# An antibody against a DUF1036 protein, swap by swap

An arginine stands out on one strand of our target, a DUF1036 domain-containing protein from Mycobacteriales. It offers an antibody a positive charge, several hydrogen-bonding groups and a long stem to lean against.

Here is the target: MPWLAFHNNYGLPVSVAVMQVDSDACGGEYGGWATHGWWNLNPGESKTAIWTKYDAAYYYAKASNGAWWGDVNGPRVYVNPYYRFDSCLLIGTSTWDVVKMRRVGVGSFLFNTHTVNLNP

And here is the starting antibody Fv: VH: QVQLVQSGAEVKKPGASVKVSCKASGYTFTSHDIHWVRQAPGQGLEWMGRIEPRGGMTKYAPRLQDRVTMTRDTSTSTVYMELSSLRSEDTAVYYCARADHVGLGYWGQGTTVTVSS VL: DVVMTQSPLSLPVTLGQPASISCKSSQSLVLMFDHSILNWFQQRPGQSPRRLIYWASRRVSGVPDRFSGSGSGTDFTLKISRVEAEDVGVYYCMQNLDFPFTFGQGTRLEIK

Co-folded model of the target and the binder:
């Protein structure tokens, strides 16, 4: 069962938010996806974030200098810009910012921890 | 029952400032943002910004960010919007609105601000 | 900024007849793959705005079922199946996906 992890190859602290399929916690009217943040990584640090199924997972990361990791053509997802959060896709508030997330490929998680490297 | 009660009408001269209050009741004040939206006479609605009441964090419309300040007082469950360097085009009805998890669900009664020379 | 364009801006309607208001956004309002973050508000004369529809098509509790929203992406429609006298007012679409949040110009509905 694969885990999704992140490694900070950037010279500043980076915060990571993720989105994954979760029909148990976020089923029905909540849209079927769970959203979570933030894993805070100092330079050179790695953290294991979520256990993922074969379905797509998405991530967004940011640094205090305005650098970000996502996809300009990716799906738009609500995140809490200031506080830790555990929520669902169709639960958003006006306090929450919208970010563009990057897809992590299905199947790359079959038998190990898949680590996304956050590079300059 | 959610209620937002705003302060009374104001008449100001150009160059002055105005501070409008919005007192909230019927819910946990720190659980929901307050937004401000204004409406010039005979015109549509313009979003001005929001305040997150637990930490006091704000986000302002870029057109107004140099002149608008939003604050809150958690002990009185009240949000304030201050607009400085007033111009005649700032004449409007100013609304506070409480967010729910899909948008602006509850609105105050509005405060008329008239800026005349 | 996302520009929200409504048409018509003035809509005289005979009582009991249908009404239809168009709203177009300059950018897609889709959250994820298929939910559009588009709201419809009603402002009766002398009153504050009242939300009717959220997520393009979801009716707020207590809003009569003669109001319906449709559309996705950039093109949206509010329909009133049979206009009543109490429906007089100005209708606004609004997006709350991208900052700054923006409204359409408004559509004034009146009985002719």
């Amino acid at each position: 069962m694969p885990w999704l992890a992140f490694h900070n190859n950037y010279g500043l602290p980076v915060s990571v938010a993720v989105m994954q399929v979760d029909s148990d916690a976020c089923g029905g009217e909540y849209g079927g996806w769970a959203t979570h943040g933030w894993w805070n990584l100092n330079p050179g640090e790695s953290k294991t974030a979520i256990w993922t199924k074969y379905d797509a997972a998405y991530y967004y990361a940011k640094a205090s200098n305005g650098a970000w990791w996502g996809d300009v053509n990716g799906p738009r997802v609500y995140v809490n810009p200031y506080y830790r959060f555990d929520s669902c896709l169709l639960i958003g508030t006006s306090t929450w910012d919208v970010v563009k997330m990057r897809r992590v490929g299905v199947g790359s998680f079959l038998f190990n921890t898949h680590t996304v490297n956050l590079n300059p | 029952q959610v209620q937002l009660v705003q302060s009374g009408a104001e008449v100001k001269k150009p160059g002055a400032s105005v501070k409008v209050s919005c007192k909230a009741s019927g819910y946990t004040f720190t659980s929901h943002d307050i937004h401000w939206v204004r409406q010039a006479p005979g015109q549509g609605l313009e979003w001005m910004g929001r305040i997150e009441p637990r930490g006091g964090m704000t986000k302002y419309a870029p057109r107004l960010q140099d002149r608008v300040t939003m604050t809150r007082d958690t002990s009185t469950s009240t949000v304030y919007m201050e607009l400085s360097s007033l111009r005649s085009e700032d004449t409007a009805v100013y609304y506070c609105a409480r967010a729910d998890h899909v948008g602006l669900g509850y609105w105050g009664q509005g405060t008329t601000v008239t800026v005349s020379s | 900024d996302v520009v929200m364009t409504q048409s018509p801006l003035s809509l005289p309607v005979t009582l009991g007849q249908p009404a239809s208001i168009s709203c177009k956004s300059s950018q897609s309002l889709v959250l994820m793959f298929d939910h559009s973050i588009l709201n419809w508000f009603q402002q009766r004369p002398g009153q504050s705005p009242r939300r009717l529809i959220y997520w393009a098509s979801r009716r707020v509790s207590g809003v009569p079922d003669r109001f319906s929203g449709s559309g996705s992406g950039t093109d949206f429609t509010l329909k009133i199946s049979r206009v009543e006298a109490e429906d007089v007012g100005v209708y606004y679409c609004m997006q709350n996906l991208d900052f700054p949040f923006t409204f359409g110009q408004g559509t004034r509905l009146e009985i002719k």

Every structure and outcome we discuss comes from computation, with nothing measured. Antibody residues are marked HC for heavy chain or LC for light chain, and unmarked residues are the target's. Numbering runs sequentially along each chain.

At the start, the light chain surrounds that arginine, R76, while the heavy chain meets the loops bearing Y82, Y83, S94 and T95. We compare each candidate with the parent sequence, the best design so far.

## The light chain around R76

HC and LC both reach the target, but we begin with LC L31→M, replacing a leucine that rests against R76, Y78 and L89. Would this candidate lose grip? Yes, its predicted grip loosens, and the parent stays. No reliable pose emerges, so we can only infer that flexible methionine fits less well than compact, branched leucine.

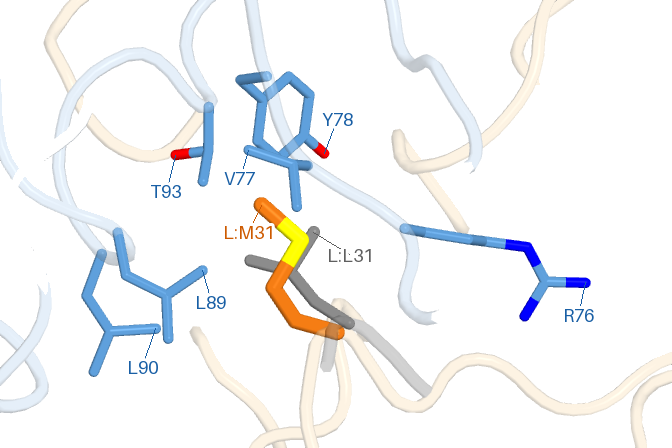
LC L31→M near R76, Y78 and L89, with the old side chain gray, the new one orange and target residues blue. Dashes in these pictures mark polar contacts in a single prediction; some don't hold up in repeat predictions, and the text doesn't count them.

LC L29→E changes a leucine that only grazes R76. What's the verdict? Favorable: predicted binding is stronger, and this becomes the parent sequence. The glutamate still only grazes R76, but LC L31 gains contact with V77, and HC E52 with Y82. A negative charge near arginine may help, though no salt bridge appears.

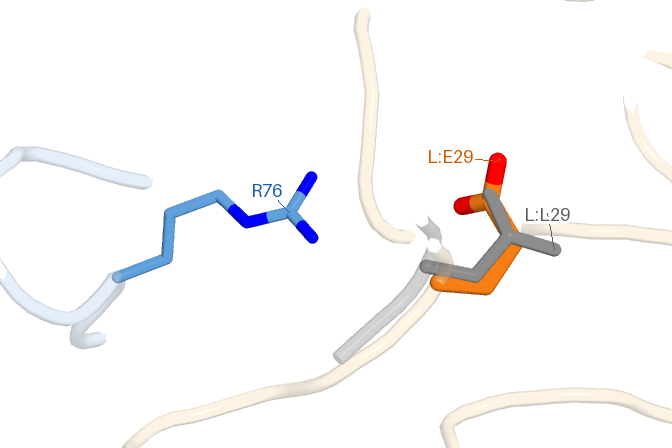
LC L29→E beside target R76.

LC V30 hydrogen-bonds to R76 through its backbone. Would you expect LC V30→I to destabilise the complex? No, modelled stability stays about the same, and we keep valine. Isoleucine makes the same backbone bond, which presumably cares little about an extra side-chain carbon.

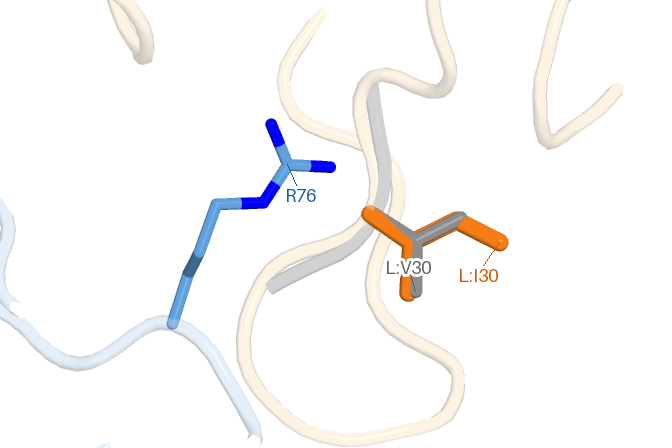
LC V30→I beside target R76.

## The heavy chain at Y82 and Y83

HC E52 lies against Y82 and Y83 and hydrogen-bonds to the latter. Would HC E52→L cost the antibody its grip? Yes, the predicted hold is far looser, so glutamate stays. There is no trustworthy pose to inspect. A polar side chain may suit these tyrosines better than a greasy one, although the result does not single out the hydrogen bond.

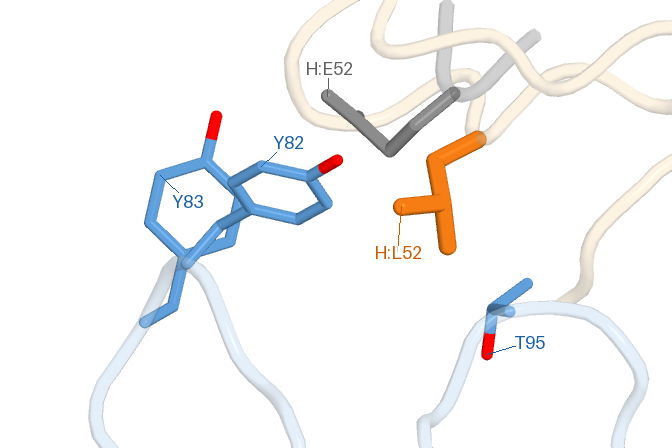
HC E52→L with target Y82, Y83 and T95.

## In and around the first light-chain loop

LC E29 brushes R76, and LC E29→D shortens it by one carbon. What's the verdict here? Unfavorable: computed binding is far weaker, with no dependable pose, and we keep glutamate. Both residues are negative, so charge alone is insufficient. Reach or loop shape may matter, but so faint a contact cannot explain the loss.

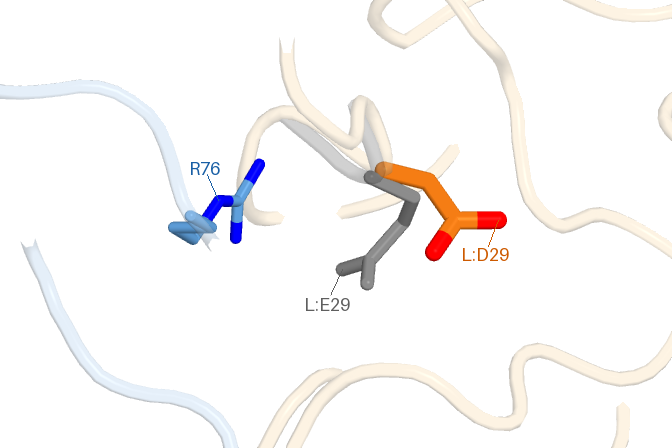
LC E29→D beside target R76.

In the parent sequence, LC L31 nestles against V77, Y78 and L89. Should LC L31→F destabilise the complex? Yes, it is predicted to do so severely, and leucine remains. The binding geometry is uncertain, but an aromatic ring may be too bulky here. As with methionine, being hydrophobic seems not to be enough.

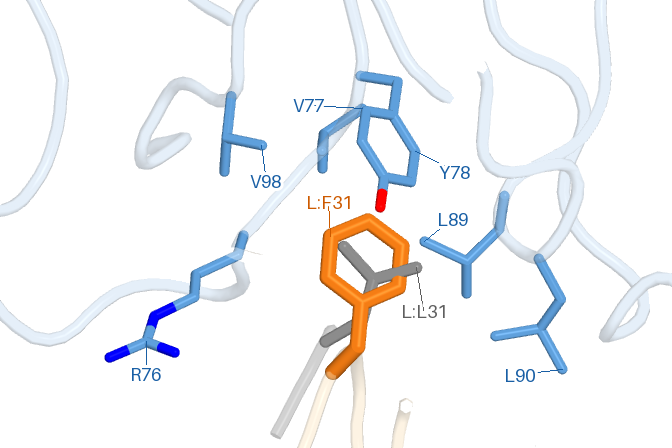
LC L31→F among target R76, V77, Y78 and L89.

Now pair LC Q27→I with LC I37→L, at residues that skim R76 and Y78 respectively. Would the grip slip? Yes, by a large margin in the prediction, and neither swap is kept. No convincing pose results. Losing a polar group or moving a side-chain branch could disturb the loop, but we cannot separate the two.

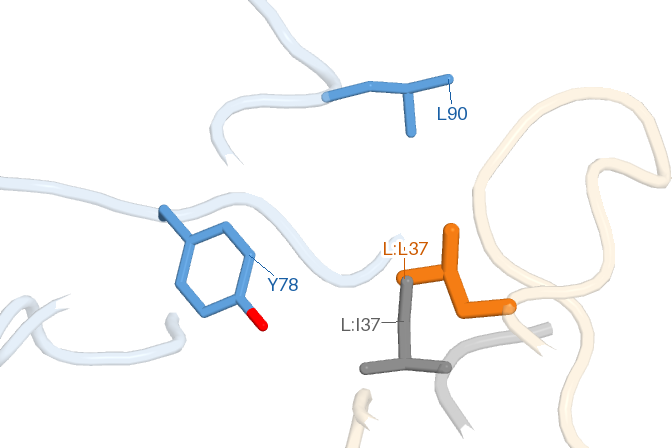
LC I37→L with target Y78 and L90.

## The third loops and their neighbours

HC V102→A trims a valine at the edge of T93, while LC E29→L restores leucine where glutamate brushes R76. What's the verdict on the pair? Unfavorable: predicted binding is much weaker, and the parent stands. The new contacts are unresolved. Undoing the earlier gain plausibly contributes, but the smaller heavy-chain residue may cost something too.

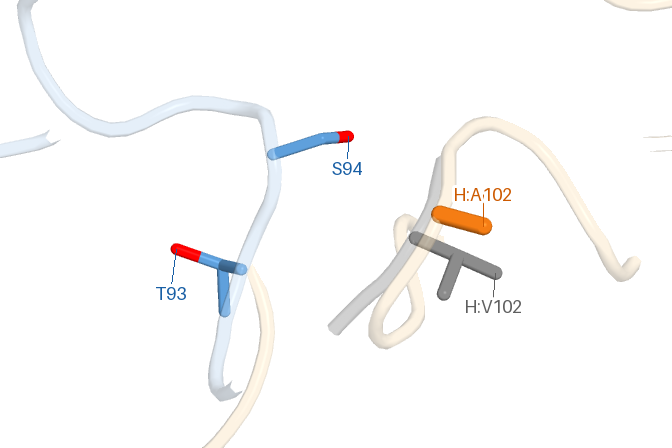
HC V102→A with target T93 and S94.

LC L97 leans on R76, Y78 and V98. Would you expect LC L97→T to unsettle the complex? Yes, the modelled complex is far less stable, so we retain leucine. Without a reliable pose, we infer that threonine is too short and polar to cover the arginine stem, aromatic ring and valine.

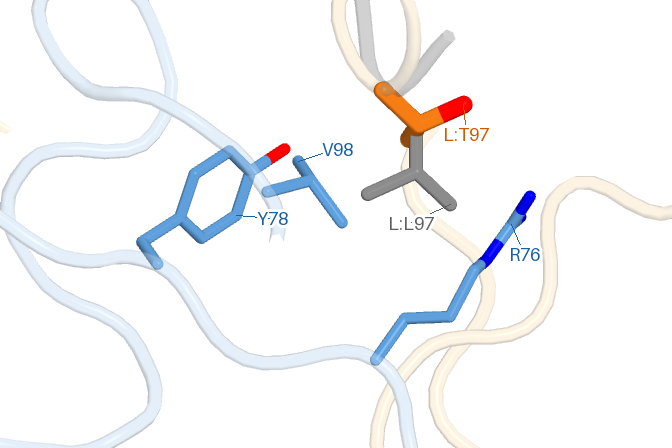
LC L97→T with target R76, Y78 and V98.

HC E52→I replaces the glutamate touching Y82 and Y83, and LC D98→R replaces an aspartate salt-bridged to R76. Would this candidate lose hold? Yes, its computed grip loosens sharply, leaving no credible pose, and both swaps are dropped. Arginine facing arginine should repel, and isoleucine may share leucine's difficulty beside the tyrosines. Either or both could be responsible.

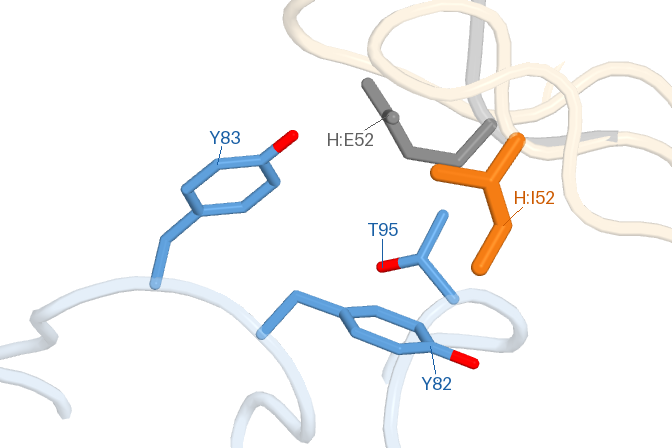
HC E52→I with target Y82, Y83 and T95.

LC L97→M offers another hydrophobic residue where leucine meets R76, Y78 and V98. How does binding fare? Unfavorably: it is predicted to weaken, though less than with threonine, and leucine stays. The pose is again uncertain. Methionine may preserve some useful greasiness while lacking leucine's shape.

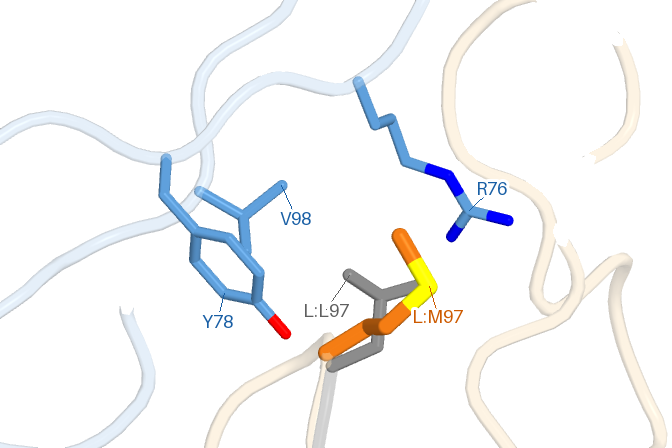
LC L97→M with target R76, Y78 and V98.

## The target loop from I91 to T95

HC D33 touches S94 and T95 and hydrogen-bonds to the T95 backbone, while HC H101 rests on I91. Would HC D33→Q with HC H101→T destabilise the complex? No, predicted stability is about the same, and the parent is unchanged.

The glutamine bonds to both backbone and side chain of T95. The threonine keeps the I91 contact, and its backbone bonds to S94, as does that of HC V102. HC H35 and HC A99 also meet T95, but HC E52 loses Y83. The gains and losses may cancel.

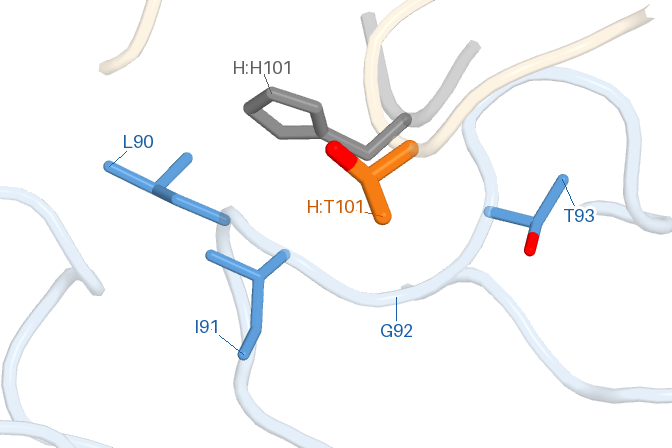
HC H101→T with target L90, I91, G92 and T93.

## The hydrophobic surface beside V77

Consider LC L31→M again, now with LC E29 present and the leucine against V77, Y78 and L89. Would the grip loosen in this setting? Yes, the predicted loss is large, and leucine is retained. No dependable pose appears, but the same direction of change in two backgrounds suggests a preference for leucine's shape.

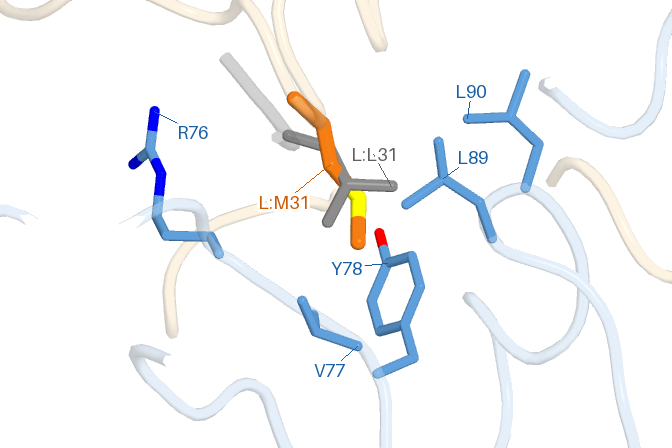
LC L31→M among target R76, V77, Y78, L89 and L90.

LC M32 contacts M19, W33, P75, V77 and L89, and shares a backbone-to-backbone hydrogen bond with R76. What's the verdict on LC M32→G? Favorable: predicted binding is far stronger, and this becomes the parent sequence.

Glycine keeps the backbone bond. Its neighbour LC F33 now settles against M19 and W33, and LC L31 reaches L90. Removing the side chain probably gives the loop room or flexibility to present that ring. A residue with many contacts may still be in a neighbour's way.

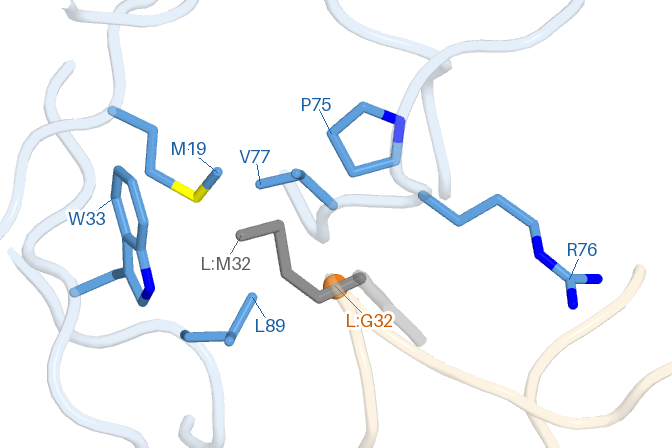
LC M32→G with target M19, W33, P75, R76, V77 and L89.

## The heavy chain at S94

In this parent, HC D33 rests on T95 and HC D100 scarcely reaches S94. Would you expect HC D33→N with HC D100→Y to destabilise the complex? No, the complex is predicted to be more stable, and both swaps carry forward.

The asparagine touches S94 and T95 and bonds to the S94 backbone, whereas the tyrosine makes no lasting target contact. HC H32 gains a hydrogen bond to S94, and HC R50 one to Y82. Bonds from HC E52 to Y83 and from the HC H101 backbone to T93 disappear, as does the contact between LC L31 and L90. Unlike aspartate, asparagine's side chain can donate hydrogen bonds, which may suit this loop. The tyrosine could act indirectly, however, so neither swap earns sole credit.

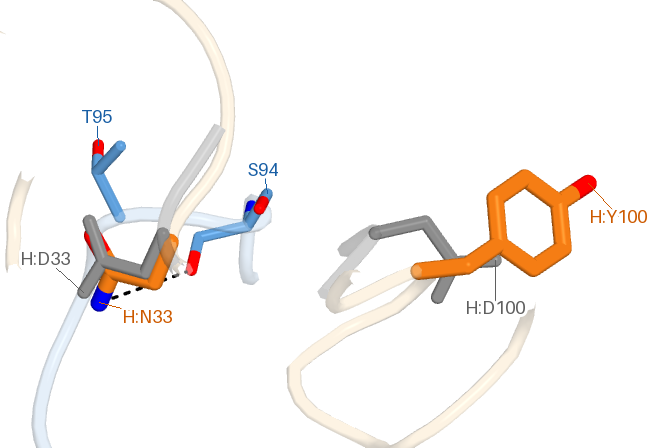
HC D33→N and HC D100→Y near target S94 and T95, with the old binder laid onto the new pose.

## The whole interface

The best design combines LC L29→E, LC M32→G, HC D33→N and HC D100→Y. It is predicted to bind far better than the start, and its interface is modelled with confidence.

Its sequence is: VH: QVQLVQSGAEVKKPGASVKVSCKASGYTFTSHNIHWVRQAPGQGLEWMGRIEPRGGMTKYAPRLQDRVTMTRDTSTSTVYMELSSLRSEDTAVYYCARAYHVGLGYWGQGTTVTVSS VL: DVVMTQSPLSLPVTLGQPASISCKSSQSEVLGFDHSILNWFQQRPGQSPRRLIYWASRRVSGVPDRFSGSGSGTDFTLKISRVEAEDVGVYYCMQNLDFPFTFGQGTRLEIK

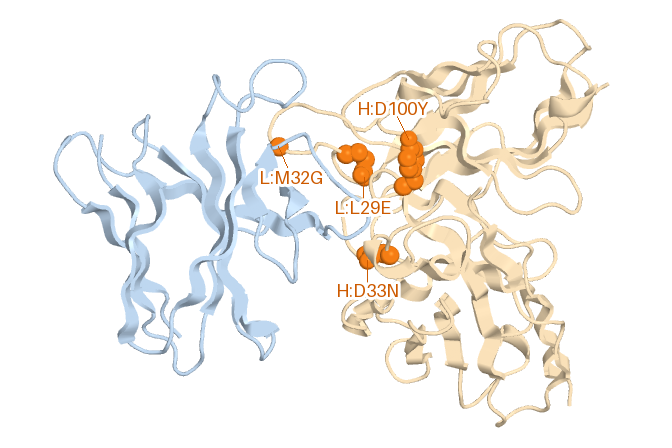
The final complex, with the target pale blue, the binder pale orange and side chains that differ from the start as orange spheres.

So what does this target want? Around R76, the predictions favor backbone hydrogen bonds from LC S28, LC V30 and LC G32, with acidic LC D98 bridging to both R76 and K100. They favor leucine's shape at LC 31 and LC 97, glutamate at LC 29, and glycine at LC 32 beside the aromatic LC F33, which covers M19, W33, Y58 and P75. Valine and isoleucine serve about equally at LC 30.

On the heavy chain, they favor polar partners for S94 in HC H32 and HC N33, the latter adopted together with HC Y100. HC E52 sits against Y82, while HC R50 bonds to Y82 and pairs with D97.

They disfavor methionine or phenylalanine at LC 31, threonine or methionine at LC 97, aspartate at LC 29 and leucine at HC 52. A positive charge at LC 98 also looks best avoided, though that evidence comes only from a paired swap.